The surface this binder covers is a run of helices and connecting loops on a kinesin light chain from Triparma, possibly a single domain of that protein. It mixes aromatic and aliphatic side chains with asparagines and glutamates. The binder is a nanobody. All structures and binding effects described here are computed, and none is measured.

Target sequence: MSTASDYISEALIEKLRDLLKRMERALGEENVVTLWTLNSLGVQLNENKEFEEAKEVWERCLAGRMKVLGEDHKDTLGSLNILGAVYEGLKNYEKALEYYERALEGCERLLGKNHPETLGTVVNIAIIYKVQKDYEKAEELYQRALEGYEAQLGKYKKATKDCA

Starting nanobody: QVQLQESGGGLVQAGGSLRLSCAASGSTFGNYFEGWYRQAPGKEREFVAAIIRGGRTIYADSVKGRFTISRDNAKNTVYLQMNSLKPEDTAVYYCAVLQGYSAGNLYWGQGTQVTVSS

Predicted structure:
Amino acid sequence: MSTASDYISEALIEKLRDLLKRMERALGEENVVTLWTLNSLGVQLNENKEFEEAKEVWERCLAGRMKVLGEDHKDTLGSLNILGAVYEGLKNYEKALEYYERALEGCERLLGKNHPETLGTVVNIAIIYKVQKDYEKAEELYQRALEGYEAQLGKYKKATKDCA
Amino acid sequence: QVQLQESGGGLVQAGGSLRLSCAASGSTFGNYFEGWYRQAPGKEREFVAAIIRGGRTIYADSVKGRFTISRDNAKNTVYLQMNSLKPEDTAVYYCAVLQGYSAGNLYWGQGTQVTVSS
């Protein structure tokens, strides 16, 4: 039985489908605004537990972003991370790692090894190794992430004060 | 967009305990960590504790052994259990969330006052 929240989510999904069709017609399937709308549809489908369609939509989004923005663009890296999480949820750890590792390489180049986005991706990879019972590799990656977050969290505190 | 609502602050005697709550609304997909900072009058905001994806925790040295961060996934709520409170723990406590992959935004709550009397 659907709840009121589910009904509202379904209505929003239908609005996004309609918007997507209009954007595709007006701007083309590969326009960045169309791709942003496609990503938004994926988010709402996932919130409504429509996981297979969310996956399909996000795969389309990644393909488009790869073509138009390239692999090192922040939006493309976000899409790679999203698909890593999708395949992790499907217990396809080989594909999850493939997507997460591509995201990690890009984040390291674009943002640096200690950037919070980079460290978040490191943790995602650590979780996959933990599930696969490679505890030594998982712990190594967790330690990298913990050390990076400890350095970054202190830096954020200092930067906030220094700017005032 | 995530919105954060803190609660649980108040006045407590030194040595006492409080439990802070931070309820998140909106999407939590892609959260990298959730945590707590604090700011006393005239002082800089400082890190207190964080919980990262997978459950690992990070604590400032000043609170290790006294404070515990935890998460209730069903309620989408993060807790800070504060034991053995000291007057120097007096501050406004802020919930913080780091979401990834779109903008790397750090989101803040409005804060909850904790006052520890001697």

Residues are numbered sequentially along each chain, without an antibody scheme. At the start, the nanobody's CDR1 loop reaches target Trp58, Ile82, Glu117 and Tyr149, among others. CDR2 lies against target Leu146 and Tyr149 and forms salt bridges with Glu88 and Glu139, while CDR3 sits around target Pro116 and Glu117. Every mutation is in the nanobody, and each variant is compared with the current lead, initially the starting design.

Q: Do Tyr32→Trp and Tyr101→Pro make the nanobody bind the target better?

A: No, it is predicted to bind far worse. In CDR1, Tyr32 hydrogen-bonds to target Glu117, whereas the bulkier tryptophan lies against Asn81, Gly120 and Asn124. In CDR3, proline has no backbone NH to donate, and position 101 also loses its bond to target Glu117. The whole nanobody shifts, and either mutation could be responsible.

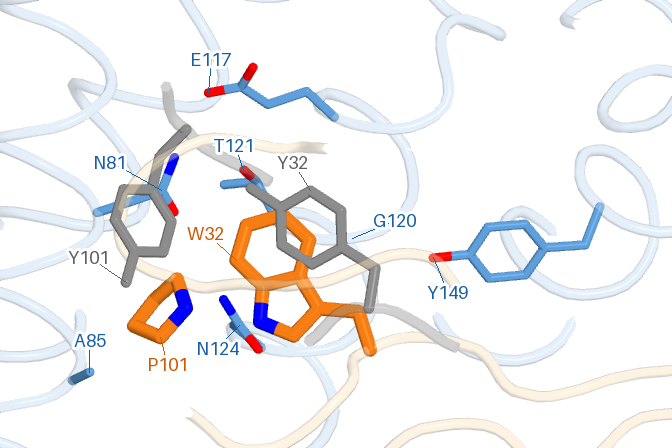
Tyr32→Trp and Tyr101→Pro near target Asn81, Glu117 and Asn124, with old side chains gray, new ones orange and target residues blue. Only one of the repeated predictions is pictured each time, with dashes for its possible hydrogen bonds; the text follows the consensus of the predictions, so the two can differ.

Q: Would the nanobody bind better or worse after Ile58→Leu and Gly100→Ser?

A: Neither: predicted binding is similar, and the pair is not kept. Leucine in CDR2 holds on to target Leu146 and Tyr149 but lets go of Glu150. The CDR3 serine only grazes the target around Asn81 and Glu117, adding little to the glycine's faint contact.

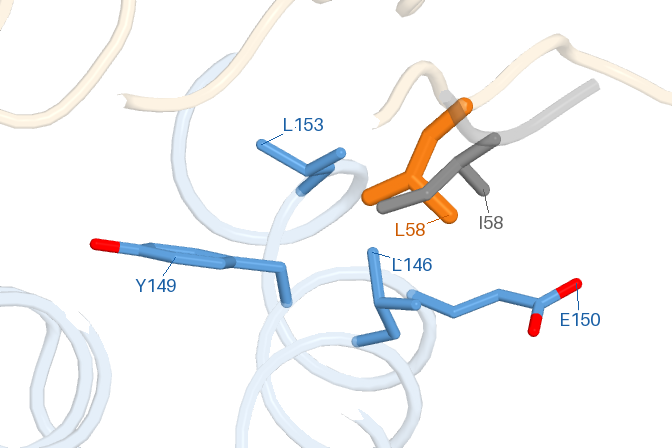
Ile58→Leu beside target Leu146, Tyr149, Glu150 and Leu153.

Q: Do Tyr32→Phe and Tyr101→Gly improve complementarity at the interface?

A: Yes, modelled binding improves, and this variant becomes the current lead. Phe32 gives up the hydroxyl's hydrogen bond but still rests on target Glu117 and Gly120. Gly101 sheds the ring's contacts with target Gly78 and Ile82 yet, unlike proline, keeps the backbone bond to Glu117. Binder Phe29 also reaches target Val86. With mostly losses at the mutated sites, the contacts do not readily explain the gain.

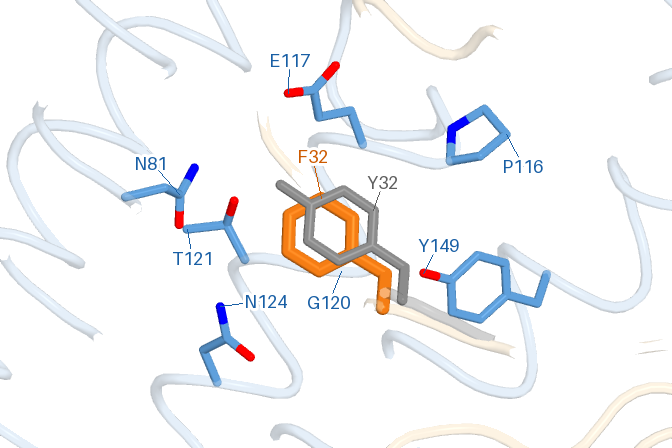
Tyr32→Phe among target Asn81, Glu117, Gly120 and Tyr149.

Q: What is the expected affinity change for the Phe33→Leu variant?

A: An increase is predicted, and the mutation is carried forward. This CDR1 position touches target Tyr149 and Leu153 with either side chain. The smaller leucine may let its surroundings settle closer, since binder Leu98 now meets target Tyr149 and framework Trp108 meets target Tyr156. Binder Arg45 trades a backbone hydrogen bond for packing against target Lys157.

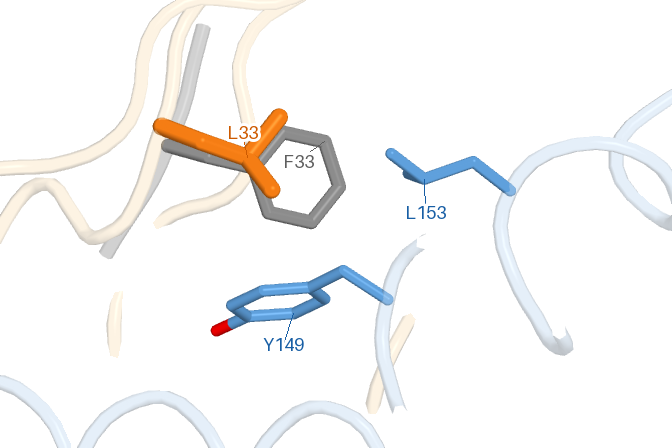
Phe33→Leu against target Tyr149 and Leu153.

Q: Can Gly30→Leu with Gly100→Ser be regarded as beneficial for engaging the target?

A: Yes, the pair is computed to be beneficial, and both mutations join the current lead. Leu30 gives CDR1 a hydrophobic contact with target Ile82 where glycine had no steady partner. Ser100 hydrogen-bonds to target Asn81 and Glu117, polar groups well suited to a hydroxyl. The same serine hardly engaged when paired with Ile58→Leu, so its role seems to depend on its surroundings. The credit here cannot be divided.

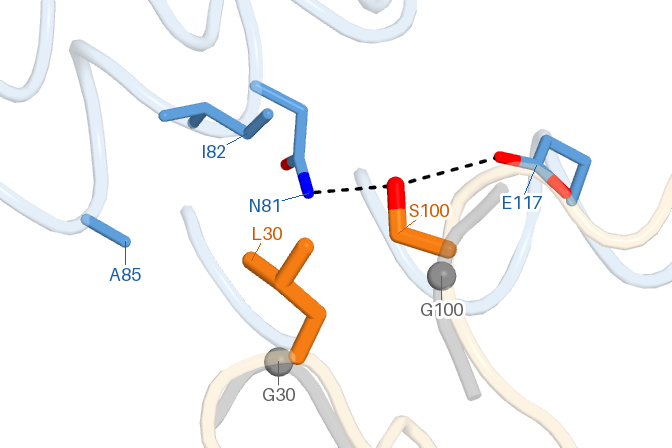
Gly30→Leu and Gly100→Ser with target Asn81, Ile82, Ala85 and Glu117.

Q: Does the Leu98→Thr variant represent an improvement in binding?

A: No, it is a predicted regression. Leu98 in CDR3 spans target Pro116 and Tyr149, while the shorter, more polar threonine makes no lasting contact. Binder Leu33 and Tyr37 also lose their hold on target Leu153. The site appears to need leucine's hydrophobic reach.

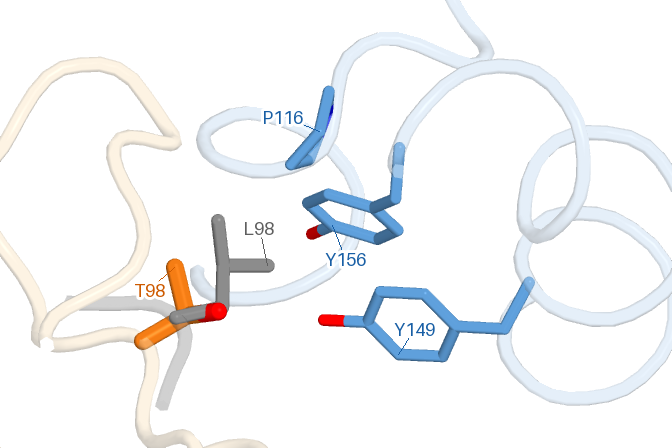
Leu98→Thr near target Pro116, Tyr149 and Tyr156.

Q: Does Leu33→Asp make the nanobody bind better?

A: No, computed binding falls sharply. Aspartate hydrogen-bonds to target Tyr149 but abandons the packing against that ring and Leu153. The nanobody moves, and its Phe32 leaves target Glu117 and Gly120. Placing a charge on this hydrophobic patch probably costs much more than the hydrogen bond repays.

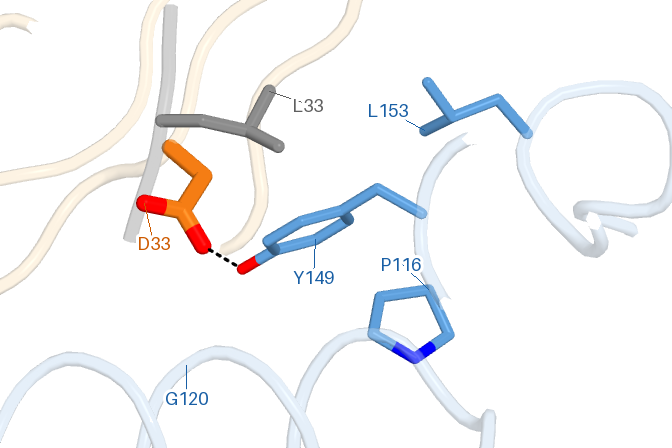
Leu33→Asp with target Pro116, Gly120, Tyr149 and Leu153.

Q: Would binding be better or worse after Phe32→His and Ala103→Gln?

A: Neither, it is expected to be similar, so the current lead stands. His32 stays on target Gly120 and exchanges contact with Glu117 for packing and a hydrogen bond with Tyr149. In CDR3, where alanine only skimmed the surface, Gln103 touches target Lys74 and bonds through its backbone to Glu117. Losses may offset these gains: binder Leu98 leaves target Tyr149, and binder Ser100 loses its bond to target Asn81.

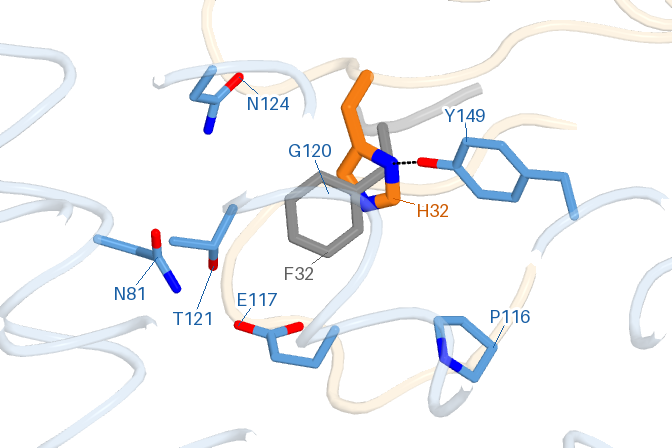
Phe32→His among target Glu117, Gly120 and Tyr149.

Q: Does Gly101→Ser improve complementarity with the target?

A: No, predicted binding worsens. The backbone bond to target Glu117 survives, and binder Ser27 even adds a backbone bond to target Glu47, so the contacts do not explain the result. Perhaps the loop prefers a shape that glycine adopts more easily.

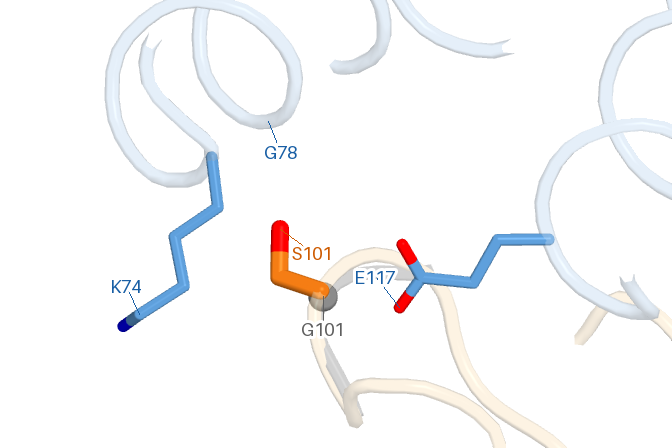
Gly101→Ser beside target Lys74, Gly78 and Glu117.

Q: What affinity change is expected from Arg53→Leu with Gly104→Trp?

A: A large predicted decrease. The variant cannot be placed reliably on the target, so its contacts are unknown. In the current lead, Arg53 of CDR2 pairs with target Glu88, hydrogen-bonds to Asn124 and lies along Ile127, and leucine can supply neither polar interaction. Gly104 of CDR3 bonds through its backbone to target Tyr156, where tryptophan may not fit. Either change could do the damage.

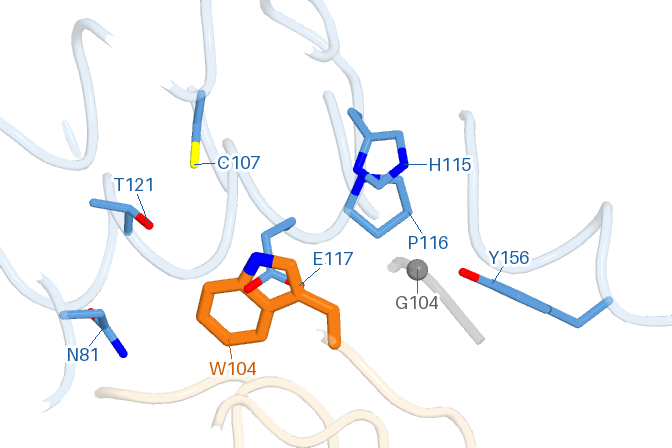
Gly104→Trp laid onto the earlier design's pose, near target His115, Pro116, Glu117 and Tyr156.

Q: Can Phe29→Leu with Leu106→Trp be considered beneficial for engagement?

A: No, the pair is modelled as detrimental. Leu29 still touches target Trp58 and Ala85, though it offers less surface than a ring. In CDR3, position 106 switches from target Tyr156 to Leu153. Binder Gly104 and Ser100 lose their bonds to target Tyr156 and Asn81 respectively, which suggests a disturbed loop, although neither mutation is tested alone.

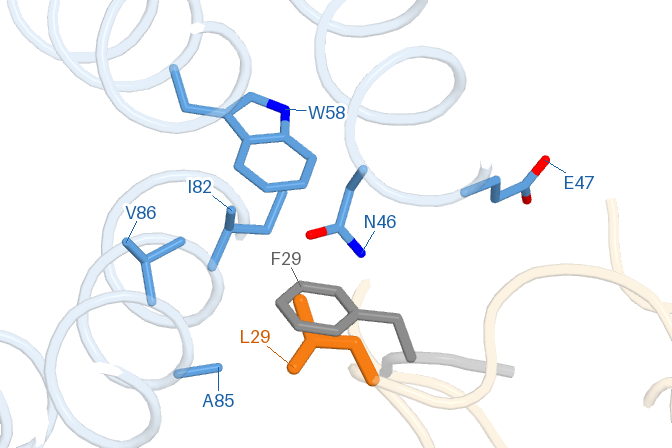
Phe29→Leu among target Trp58, Ile82, Ala85 and Val86.

Q: Is the variant with Ile58→Tyr and Gly104→Ser an improvement in binding?

A: No, it is a large predicted regression. Ile58 covers target Leu146, Tyr149 and Glu150, but tyrosine retains only Leu146. Ser104 loses the backbone bond to target Tyr156 and finds no other partner. The backbone link between framework Arg45 and target Lys157 also goes, so added bulk at either site may keep the surfaces apart.

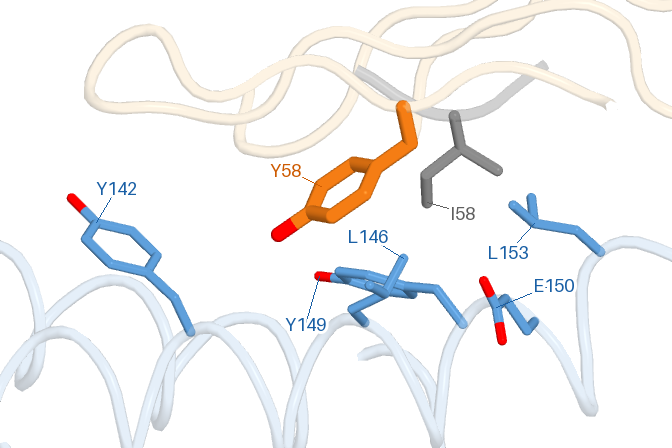
Ile58→Tyr beside target Leu146, Tyr149 and Glu150.

Q: Do Phe32→Tyr and Arg53→His make the nanobody bind better?

A: No, it is expected to bind much worse. Tyr32 adds hydrogen bonds to target Asn81 and Glu117. His53 still touches target Ile127 but loses the salt bridge with Glu88 and the bond to Asn124. Histidine is probably too short and too weakly charged to replace arginine, though the restored tyrosine may share the blame.

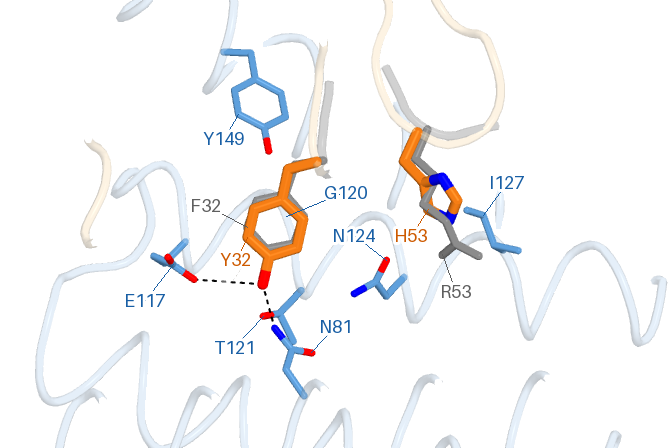
Phe32→Tyr and Arg53→His with target Asn81, Glu117, Asn124 and Ile127.

Q: Would the nanobody bind better or worse after Ile52→Phe and Ser100→Ile?

A: Far worse, by prediction. In CDR2, Ile52 rests on target Leu146 and Tyr149, whereas phenylalanine keeps Leu146, leaves Tyr149 and reaches Val123 and Ala145. Ile100 touches target Asn81 and Gly120 but cannot make serine's side-chain hydrogen bonds. The nanobody changes position, plausibly to make room for the larger residues.

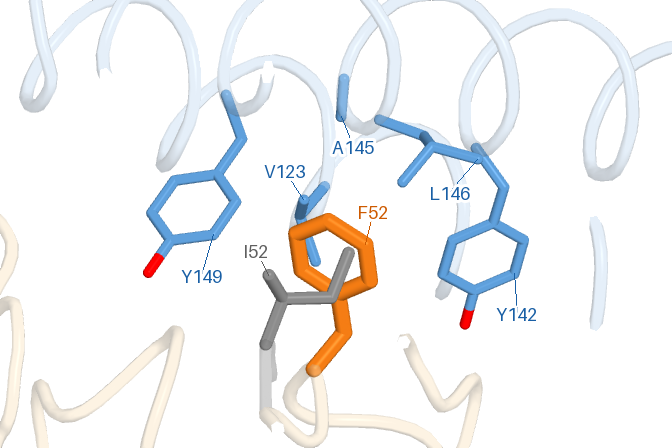
Ile52→Phe among target Val123, Ala145, Leu146 and Tyr149.

Q: Do Ile52→Gly and Ser100→Thr improve the fit at the interface?

A: No, computed binding worsens greatly. No trustworthy bound arrangement emerges, so any explanation is tentative. Glycine removes the side chain that covered target Leu146 and Tyr149. Threonine keeps a hydroxyl, but its extra methyl might crowd target Asn81 and Glu117.

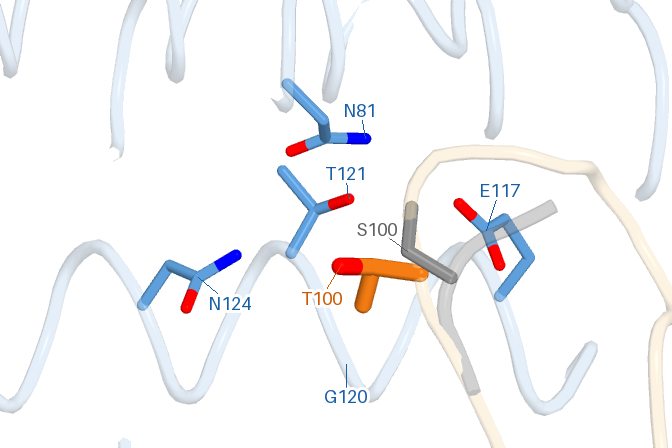
Ser100→Thr near target Asn81, Glu117 and Gly120.

Q: What is the expected affinity change for Phe32→Leu with Leu106→Gly?

A: A decrease is predicted. Leu32 preserves the contacts with target Glu117 and Gly120, while Gly106 gives up target Tyr156 and merely brushes Cys163. Binder Ile52 and Leu98 also part from target Leu146 and Tyr149 respectively. Thinner hydrophobic packing is a likely cause, and both mutations may contribute.

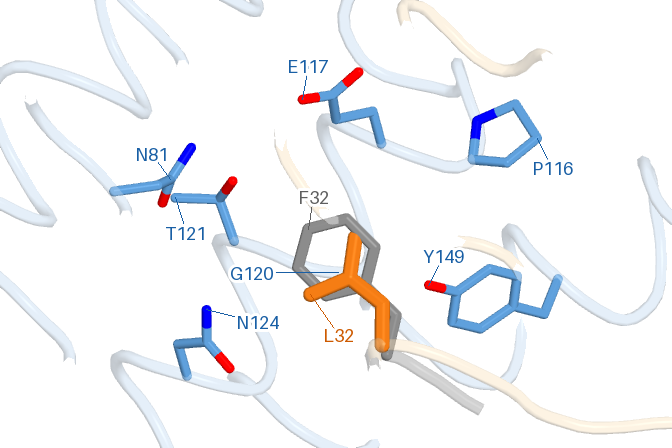
Phe32→Leu among target Pro116, Glu117, Gly120 and Tyr149.

Q: Can Ser102→Tyr be regarded as beneficial for engaging the target?

A: No, it is predicted to be detrimental. Either residue at this CDR3 position makes only glancing contact with target Glu117, so the ring adds no real packing. Binder Ser27 gains a backbone bond to target Glu47, but binder Arg45 loses its backbone link to target Lys157, which hints at an indirect effect.

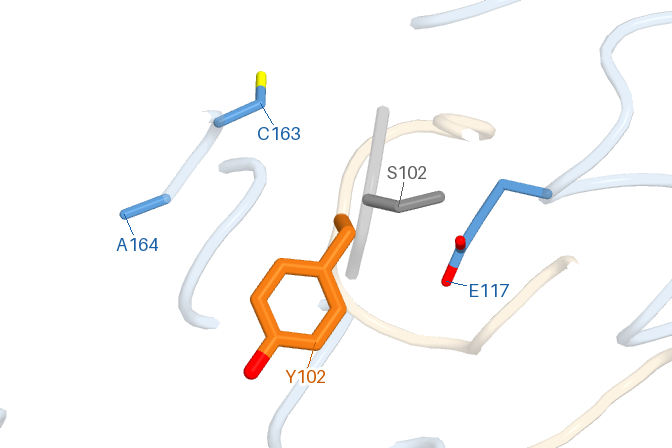
Ser102→Tyr near target Glu117, Cys163 and Ala164.

The best design overall carries Gly30→Leu, Tyr32→Phe, Phe33→Leu, Gly100→Ser and Tyr101→Gly. It is predicted to bind far better than the start, and its interface is modelled with confidence.

Final nanobody: QVQLQESGGGLVQAGGSLRLSCAASGSTFLNFLEGWYRQAPGKEREFVAAIIRGGRTIYADSVKGRFTISRDNAKNTVYLQMNSLKPEDTAVYYCAVLQSGSAGNLYWGQGTQVTVSS

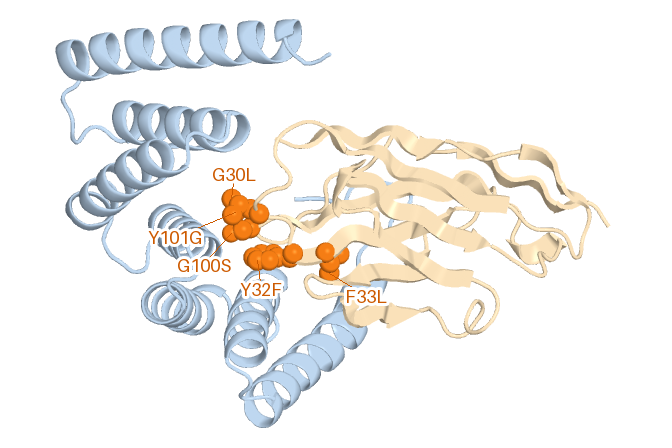
The final complex, with the target pale blue, the binder pale orange and the side chains that differ from the start as orange spheres.

Against this target, the predictions favor medium-sized aliphatic side chains over the patch formed by its Pro116, Leu146, Tyr149, Leu153 and Tyr156. The binder supplies Leu33, Ile52, Ile58, Leu98 and Leu106, with the clearest evidence at 33 and 98, which are tested alone. Binder Phe29 and Leu30 cover a second hydrophobic patch at target Trp58, Ile82 and Ala85, and a modest ring at binder position 32 suits target Gly120.

Among polar contacts, the favored design keeps the long, charged Arg53 at target Glu88 and a small hydroxyl, Ser100, between target Asn81 and Glu117. Its Arg56 pairs with target Glu139 but is never varied. Glycines at binder positions 101 and 104 offer backbone bonds to target Glu117 and Tyr156, while framework Tyr37, Arg45 and Trp108 hold the target's stretch from Leu153 to Lys157.

In the binder, the predictions disfavor a negative charge at 33, a short polar residue at 98, serine at 101 and tyrosine at 102. Less directly, the paired mutations argue against replacing Arg53, changing the size of 52 or 106, or adding bulk at 58, 100 or 104.